User: The target is the ribonuclease P/MRP 14 subunit from Percomorphaceae, possibly just one domain of it: MKPADQKDESPVYQRVVLKNASPYHYMKVCLVLENESTRLSAVELKQFIITGLKSLYGEVGAALNFDVLKYDADTLTAFLRVYSRGLVKLWSSLTLLGSYQNQACAFRVLQVSPFLLALTGNSRELQ

The starting binder is a nanobody: QVQLQESGGGLVQAGGSLRLSCAASAAISSFFNLGWYRQAPGKERAAAAAAIGPDLTVAADSVKGRFTISRDNAKNTVYLQMNSLKPEDTAVYYCAAGLDDYRLRRYWGQGTQVTVSS

Structure prediction before any mutation:
């Protein structure tokens, strides 16, 4: 998240250093489905997210690179990595997806950070 | 529970403009996401434009630069300004709202028809 206070300080030098030091954003997300017994593999999860990107942003969205760094298939909880310039596309696509295989669903975007360690503040849910 | 009512649809010539309104029965400042979806004949319903959280607005590539979502919290109303309309924008437009990112279901309006003639 980019609150306004991050843009108001010694901007040129600090922005260059921060940009080079952290080119990625990380997202902790959980897929909730109407049928709680439904399971997805990591590959199926990634493909589903790509369909959302394609639906909203076309073939440019479908080509967006992101990684599934960790995935718990029992809780449908994933940690995703994306280039910072792709964050808005990925986040919006996750938020606006609402159906998987004709059942209602929602992605819960639990955390977003340029630093992976910020997501581990809720470490019990990682396992 | 929460009721959403769309208005402002109609018939318009290509190149024209419309503004859709969506009145909510609850404070729209309490919703995490607010959006406009559309469903063209024979197609699945797809997001056209949305406001997500306090600072993010997005639009589908097919309408980027032409459609703008906005809100008026005092009137509990969400708007979709549609400019430079094309025949392919013809669809039923639905307003949708989610209370937060933990809820499985969204609230939906009844829909308003937009028809763009060539």
């Amino acid at each position: 998240m980019k609150p306004a206070d991050q843009k108001d300080e010694s901007p040129v030098y600090q922005r260059v250093v921060l940009k080079n030091a952290s080119p990625y954003h990380y997202m902790k997300v959980c897929l909730v489905l109407e049928n709680e017994s439904t399971r997805l593999s990591a590959v199926e999860l990634k493909q589903f997210i790509i369909t959302g990107l394609k639906s909203l942003y076309g073939e440019v969205g479908a080509a967006l690179n992101f990684d599934v760094l960790k995935y718990d298939a029992d809780t449908l909880t994933a940690f995703l990595r994306v280039y910072s310039r792709g964050l808005v596309k990925l986040w919006s696509s996750l938020t606006l997806l609402g159906s998987y295989q004709n059942q209602a669903c929602a992605f819960r975007v639990l955390q977003v950070s340029p630093f992976l360690l910020a997501l581990t503040g809720n470490s019990r849910e990682l396992q | 529970q929460v009721q959403l009512q769309e208005s402002g649809g109609g018939l318009v010539q290509a190149g024209g403009s419309l503004r859709l309104s969506c009145a909510a029965s609850a404070a729209i400042s309490s919703f995490f996401n607010l959006g406009w979806y559309r469903q063209a004949p024979g197609k699945e319903r797809a997001a056209a434009a949305a406001a997500i959280g306090p600072d993010l607005t997005v639009a589908a590539d097919s309408v980027k630069g032409r459609f703008t979502i906005s809100r008026d919290n005092a009137k509990n109303t969400v708007y979709l300004q549609m400019n430079s309309l094309k025949p392919e924008d013809t669809a039923v437009y639905y307003c949708a709202a989610g209370l937060d990112d933990y809820r499985l279901r969204r609230y939906w309006g009844q829909g308003t028809q937009v028809t763009v003639s060539s």

How does it sit on the target?

Reply: It lies mainly against helices. The binder's N33, A47, A50, I52, L56 and V58 cover the target's V88, S92, T95 and L96, while its A60 and D61 meet the target's L56 and Y57. In CDR3, L104 rests on target V32, L33, E34 and C105, and R106 hydrogen-bonds to the backbone of target T95 and L96. Numbering runs sequentially along each chain, not by an antibody scheme. Every structure and effect on binding here comes from computation, not experiment.

User: Call the best design at each point the template. Explain briefly how the binder mutation D101Y changes binding.

Reply: It leaves predicted binding about as is. D101, in CDR3, has no stable partner in the starting design. The tyrosine leans on target R108, but binder N33 leaves target T95, so gain and loss may cancel. The template keeps D101.

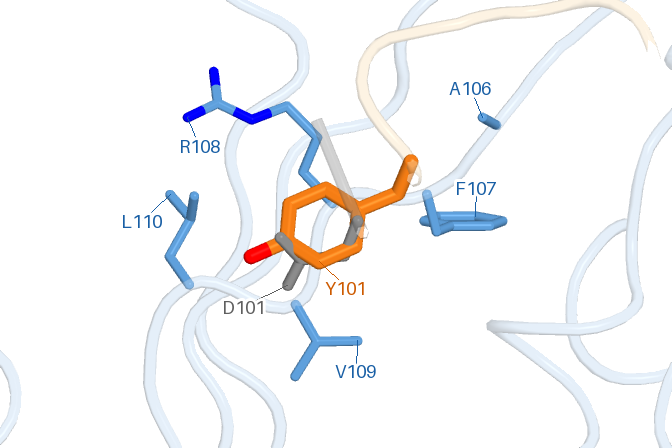
D101Y, with the old side chain in gray, the new one in orange and target A106 through L110 in blue. The close-ups each come from a single predicted structure, whose polar contacts are dashed; the text goes by what most predictions agree on, which may be fewer bonds.

User: In your opinion, does L104R push affinity up or down?

Reply: Up, by prediction, and this mutant becomes the template. The arginine keeps target V32 but releases L33, E34 and C105, while the binder's framework residue E44 gains hydrogen bonds to target S99 and the N102 backbone. These may outweigh contacts lost by binder V58, A60 and R106.

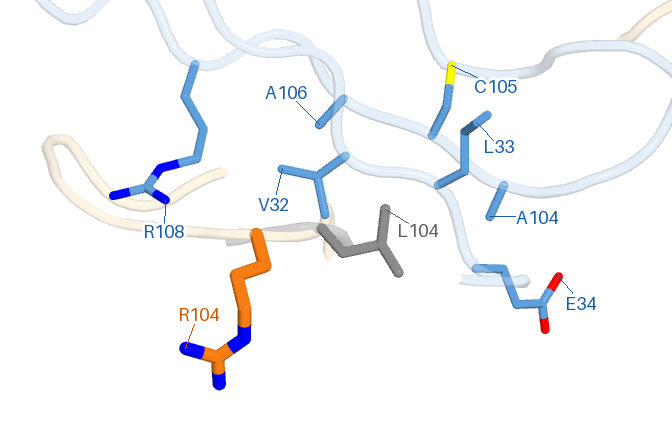
L104R beside target V32, L33, E34 and C105.

User: Judge the R104G mutant: does binding drop?

Reply: No, modelled binding climbs sharply, and G104 is carried forward. Glycine gives up target V32 and only grazes A106 and R108, while binder D101 now settles against target V109. Removing the side chain plausibly lets CDR3 fit better along this target strand.

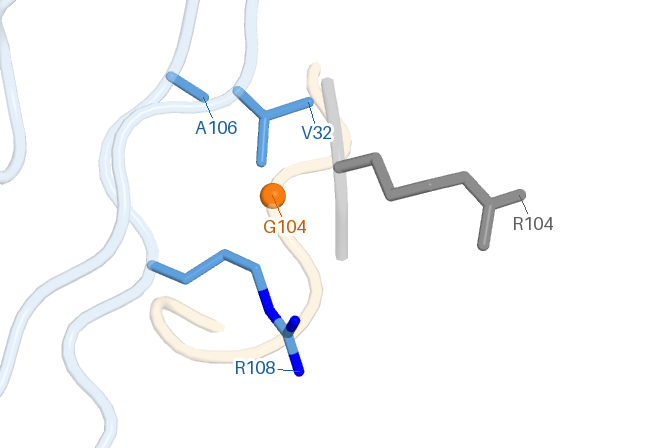
R104G with target V32, A106 and R108.

User: Would R103F outcompete the template for the target?

Reply: No, it is predicted to lose by a wide margin. R103, in CDR3, only brushes target R108, whereas phenylalanine lies against target V32. Binder Y102 gains contact with R108, but binder D101 loses its hydrogen bonds to target W91 and the V109 backbone. The ring may draw the loop out of position, and R103 stays.

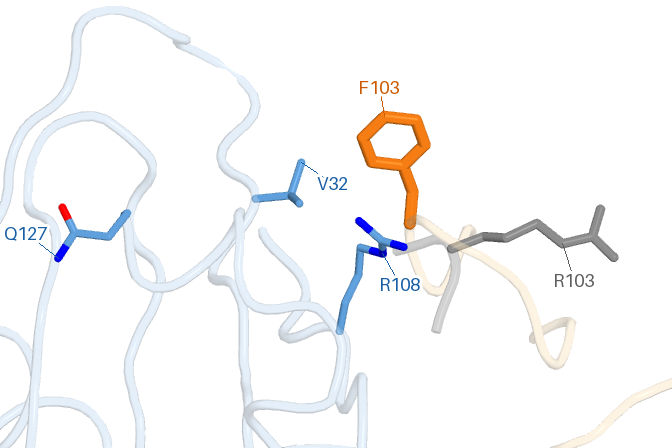
R103F with target V32, R108 and Q127.

User: Does Y102P weaken or strengthen binding?

Reply: It greatly weakens predicted binding and is not kept. The backbone of binder Y102 hydrogen-bonds to target R108, which proline scarcely reaches. Binder F32 and I52 also come off target W91. Proline restricts the backbone and lacks an amide hydrogen, either of which could disturb this stretch of CDR3.

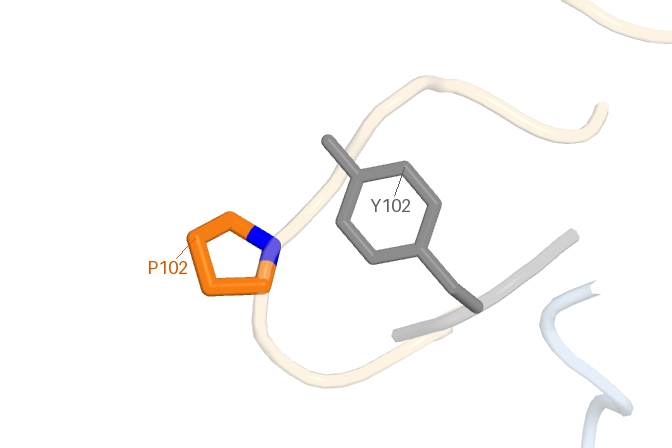
Y102P, with the old binder laid onto the new pose.

User: Does the D101V mutant weaken or strengthen the association?

Reply: It weakens it in the model, so D101 remains. Valine preserves the backbone pairing and packing with target V109, but cannot accept the hydrogen bond that aspartate takes from target W91. That missing bond is the likely cost.

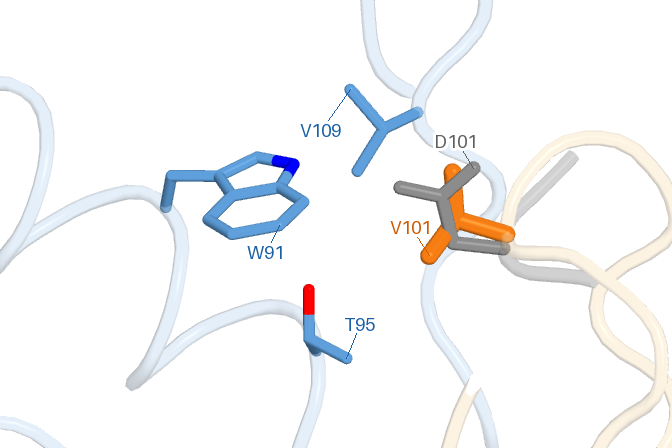
D101V with target W91, T95 and V109.

User: How do A59L and Y102N together change binding?

Reply: They erode computed binding badly, and neither is kept. Position 59, in CDR2, hardly meets target L56 with either side chain, and the new asparagine retains the backbone hydrogen bond to target R108. The losses lie elsewhere: binder D101 no longer hydrogen-bonds to target W91 and V109, nor binder D61 to target S55. Neither mutation can be blamed alone.

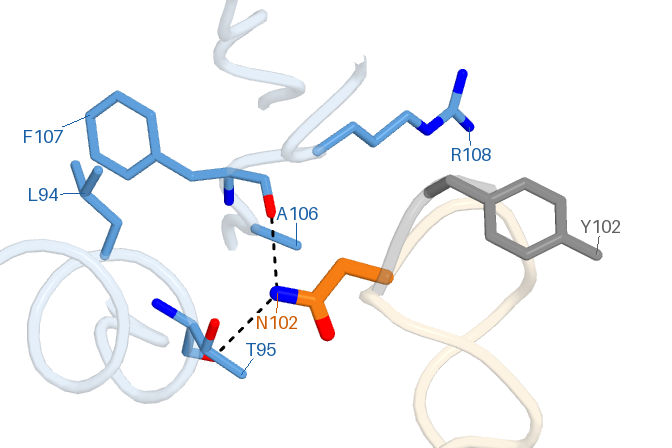
Y102N near target T95, F107 and R108, with the old binder laid onto the new pose.

User: What is your view of R103Q: affinity up or down?

Reply: Neither direction, the prediction suggests, so the template is unchanged. Glutamine, like arginine, merely skims target R108. Binder I52 and L56 slip off target W91 at no evident cost. Position 103 seems to tolerate another long polar side chain without needing the charge.

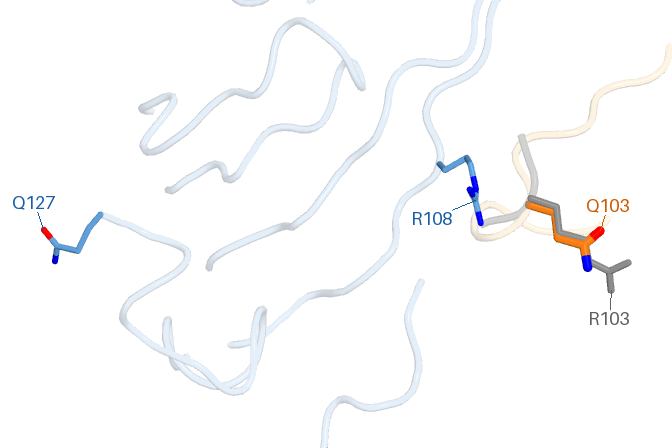
R103Q with target R108 and Q127.

User: Judge F32L with D101N: does binding drop?

Reply: Yes, predicted binding drops, and the pair is set aside. F32, in CDR1, rests against target W91, while leucine finds no lasting contact. Asparagine at 101 loses the aspartate's hydrogen bonds to target W91 and V109 and only grazes R108. Either change could contribute.

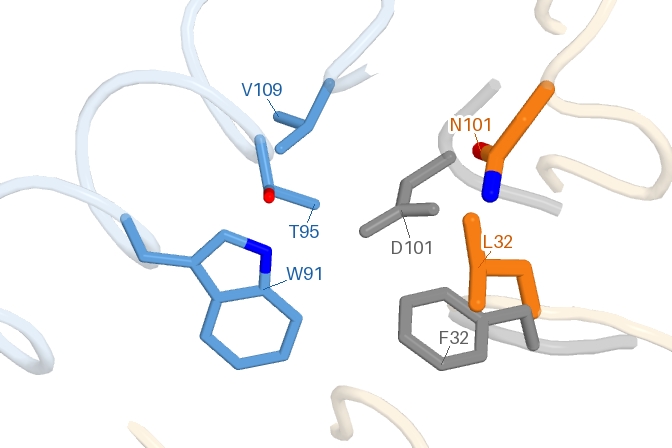
F32L and D101N with target W91, T95 and V109.

User: Would a mutant carrying V58A and R103S outcompete the template?

Reply: No, it is expected to lose heavily, so the template stands. Both positions touch the target only lightly before and after, but the whole pose shifts. Binder G104 gains a backbone hydrogen bond with target C105, while binder E44 loses its hold on target S99 and Q101. The shift may explain the result, though which mutation drives it is unclear.

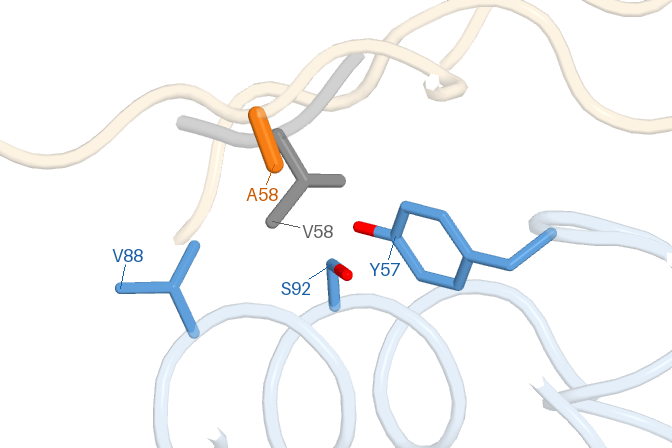
V58A near target Y57, V88 and S92, with the old binder laid onto the new pose.

User: Do D101I and G104F together weaken or strengthen binding?

Reply: They weaken modelled binding severely and are discarded. Isoleucine loses the hydrogen bonds to target W91 and V109, and phenylalanine puts bulk back against target V32. As with R103F, a ring on V32 accompanies lost pairing with V109, although here the mutations' effects cannot be separated.

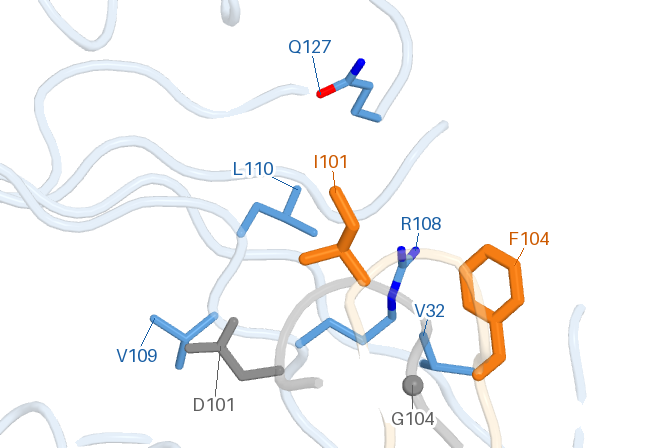
D101I and G104F near target V32, R108 and V109, with the old binder laid onto the new pose.

User: Is the association weaker or stronger with D101G?

Reply: Weaker, as computed, so aspartate stays. Glycine still pairs with the backbone of target V109, but has no side chain to pack there or bond to target W91. As with valine, backbone pairing seems unable to make up for the missing carboxylate.

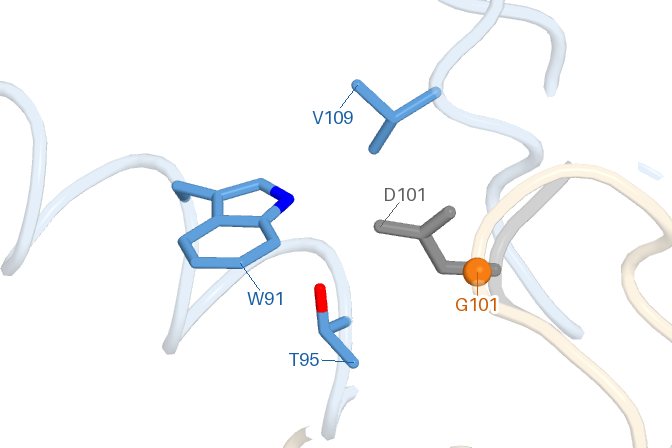
D101G with target W91, T95 and V109.

User: Explain briefly what F32L alone does to binding.

Reply: It erodes predicted binding sharply, and F32 is retained. Target W91 loses contact with this position and with binder I52 and L56. Leucine is hydrophobic too, but probably lacks the reach and flat face that suit a tryptophan. The fall is larger than when D101N accompanies it, so these effects do not appear to add simply.

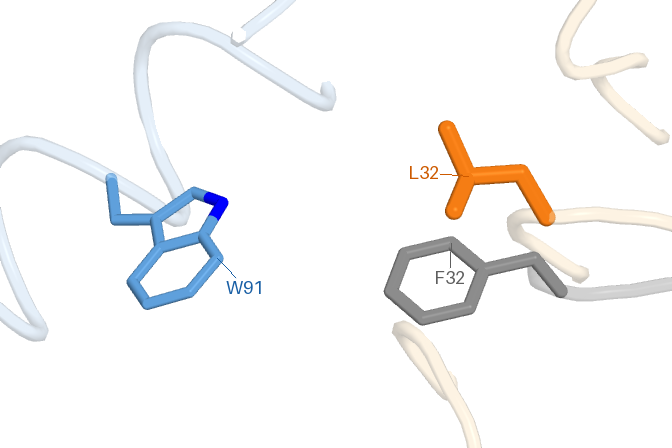
F32L with target W91.

User: Would you say R106L pushes affinity up or down?

Reply: Far down, by prediction, so R106 stays. This CDR3 arginine hydrogen-bonds to the backbone of target T95, L97 and C105. Leucine's side chain cannot do that, and it only brushes target G98, C105 and A106. Binder E44 also lets go of target S99 and Q101. The backbone carbonyls here seem to need a long hydrogen-bond donor.

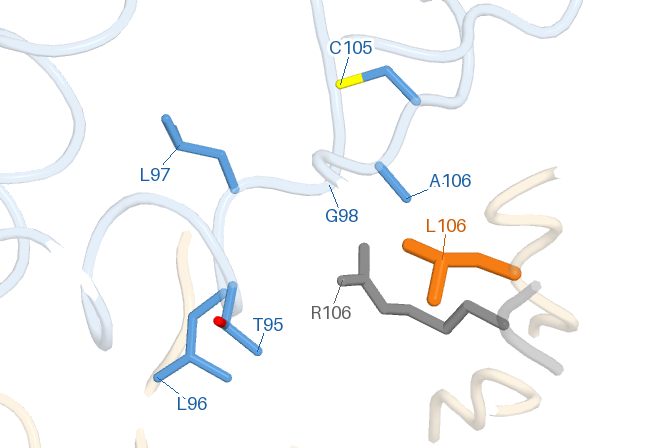
R106L with target T95, L97, G98, C105 and A106.

User: Judge F32M together with Y102S: does binding drop?

Reply: Yes, predicted binding drops steeply, and neither is kept. Methionine, like leucine, fails to hold target W91. Serine keeps the backbone hydrogen bond to target R108, but binder D101 loses its grip on target W91 and V109. Both aromatic rings go at once, so the loss cannot be assigned to either.

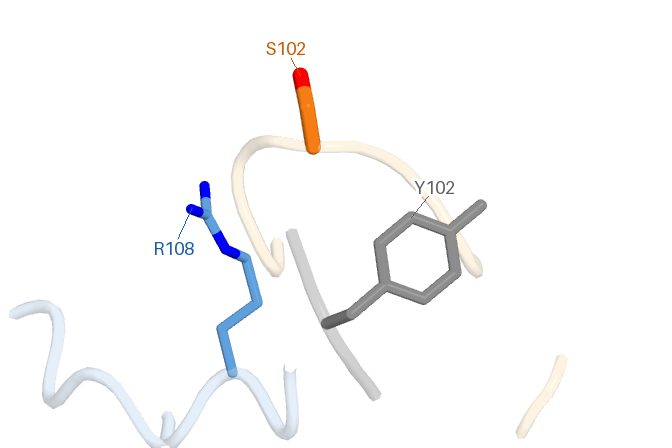
Y102S near target R108, with the old binder laid onto the new pose.

User: Would a binder carrying L56Y and G98K outcompete the template?

Reply: Yes, the prediction suggests it would, and both mutations enter the template. In CDR2, tyrosine keeps the leucine's contact with target V88, gives up W91 and adds a hydrogen bond to target Y57. In CDR3, where glycine has no stable contact, lysine bonds to the side chain of target T95 and the backbone of T95 and F107. Binder F32 and N33 also engage T95. The added polar contacts plausibly help, but the credit belongs to the pair.

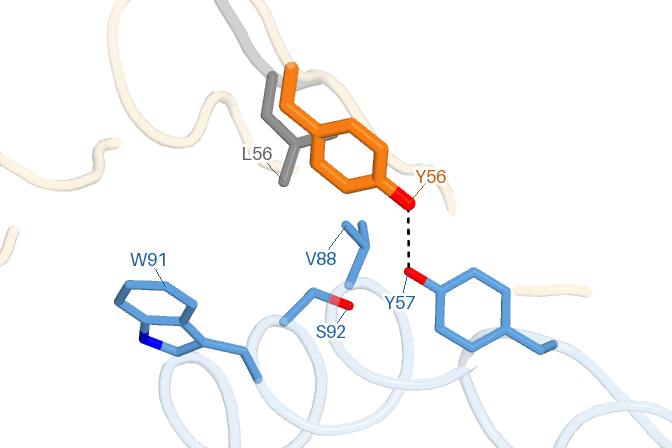
L56Y with target Y57, V88, W91 and S92.

User: Does D101H weaken or strengthen binding?

Reply: It weakens modelled binding, so D101 stays. In this template, aspartate hydrogen-bonds to both target W91 and T95. Histidine keeps the contacts with target V109 and adds a bond to its backbone, but loses W91 and T95, and binder K98 loses its bonds to T95 too. The small carboxylate probably fits this polar network better and may help position the lysine.

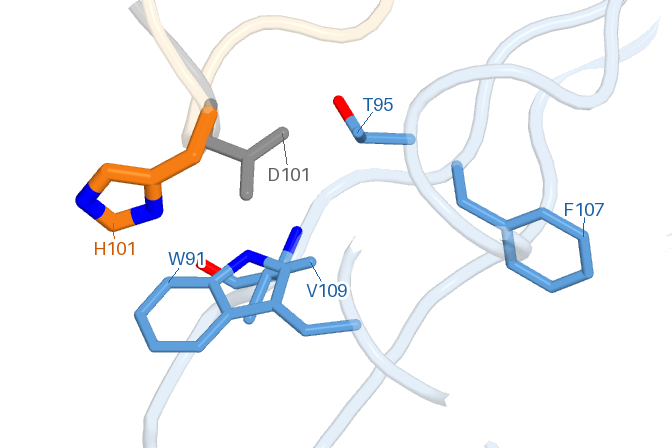
D101H with target W91, T95, F107 and V109.

User: Which design comes out best overall?

Reply: The one carrying L56Y, G98K and L104G, which is predicted to bind far better than the start, with a confidently modelled interface: QVQLQESGGGLVQAGGSLRLSCAASAAISSFFNLGWYRQAPGKERAAAAAAIGPDYTVAADSVKGRFTISRDNAKNTVYLQMNSLKPEDTAVYYCAAKLDDYRGRRYWGQGTQVTVSS

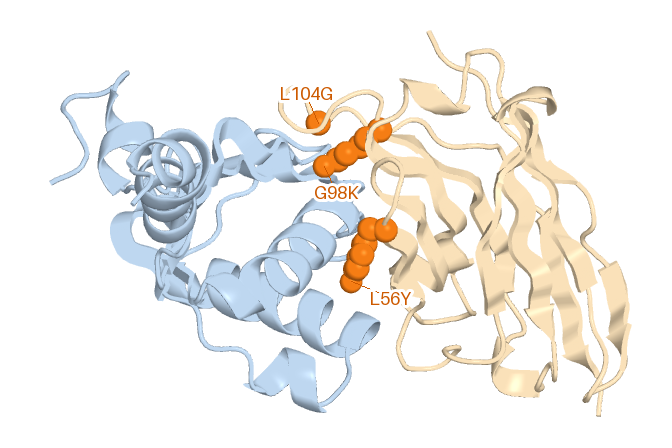
The whole final complex, with the target in pale blue, the binder in pale orange and the side chains that differ from the start as orange spheres.

User: What does this target want from a binder?

Reply: The predictions favor a binder centred on the target's helical W91, T95 and L96 and the strand running from C105 to L110. On the binder, that means an aromatic F32 against target W91, an aspartate at 101 bonding to target W91 and T95 while pairing with V109, and an arginine at 106 reaching the target's backbone carbonyls. They also favor glycine at 104, tyrosine at 102, a long polar side chain at 103, and Y56 with K98 as a pair. Binder E44 and D61 add hydrogen bonds from the framework.

The predictions argue against aliphatic replacements at binder 32 or 106, proline at 102, phenylalanine at 103, bulk at 104, and replacing D101 once CDR3 is seated along the target strand.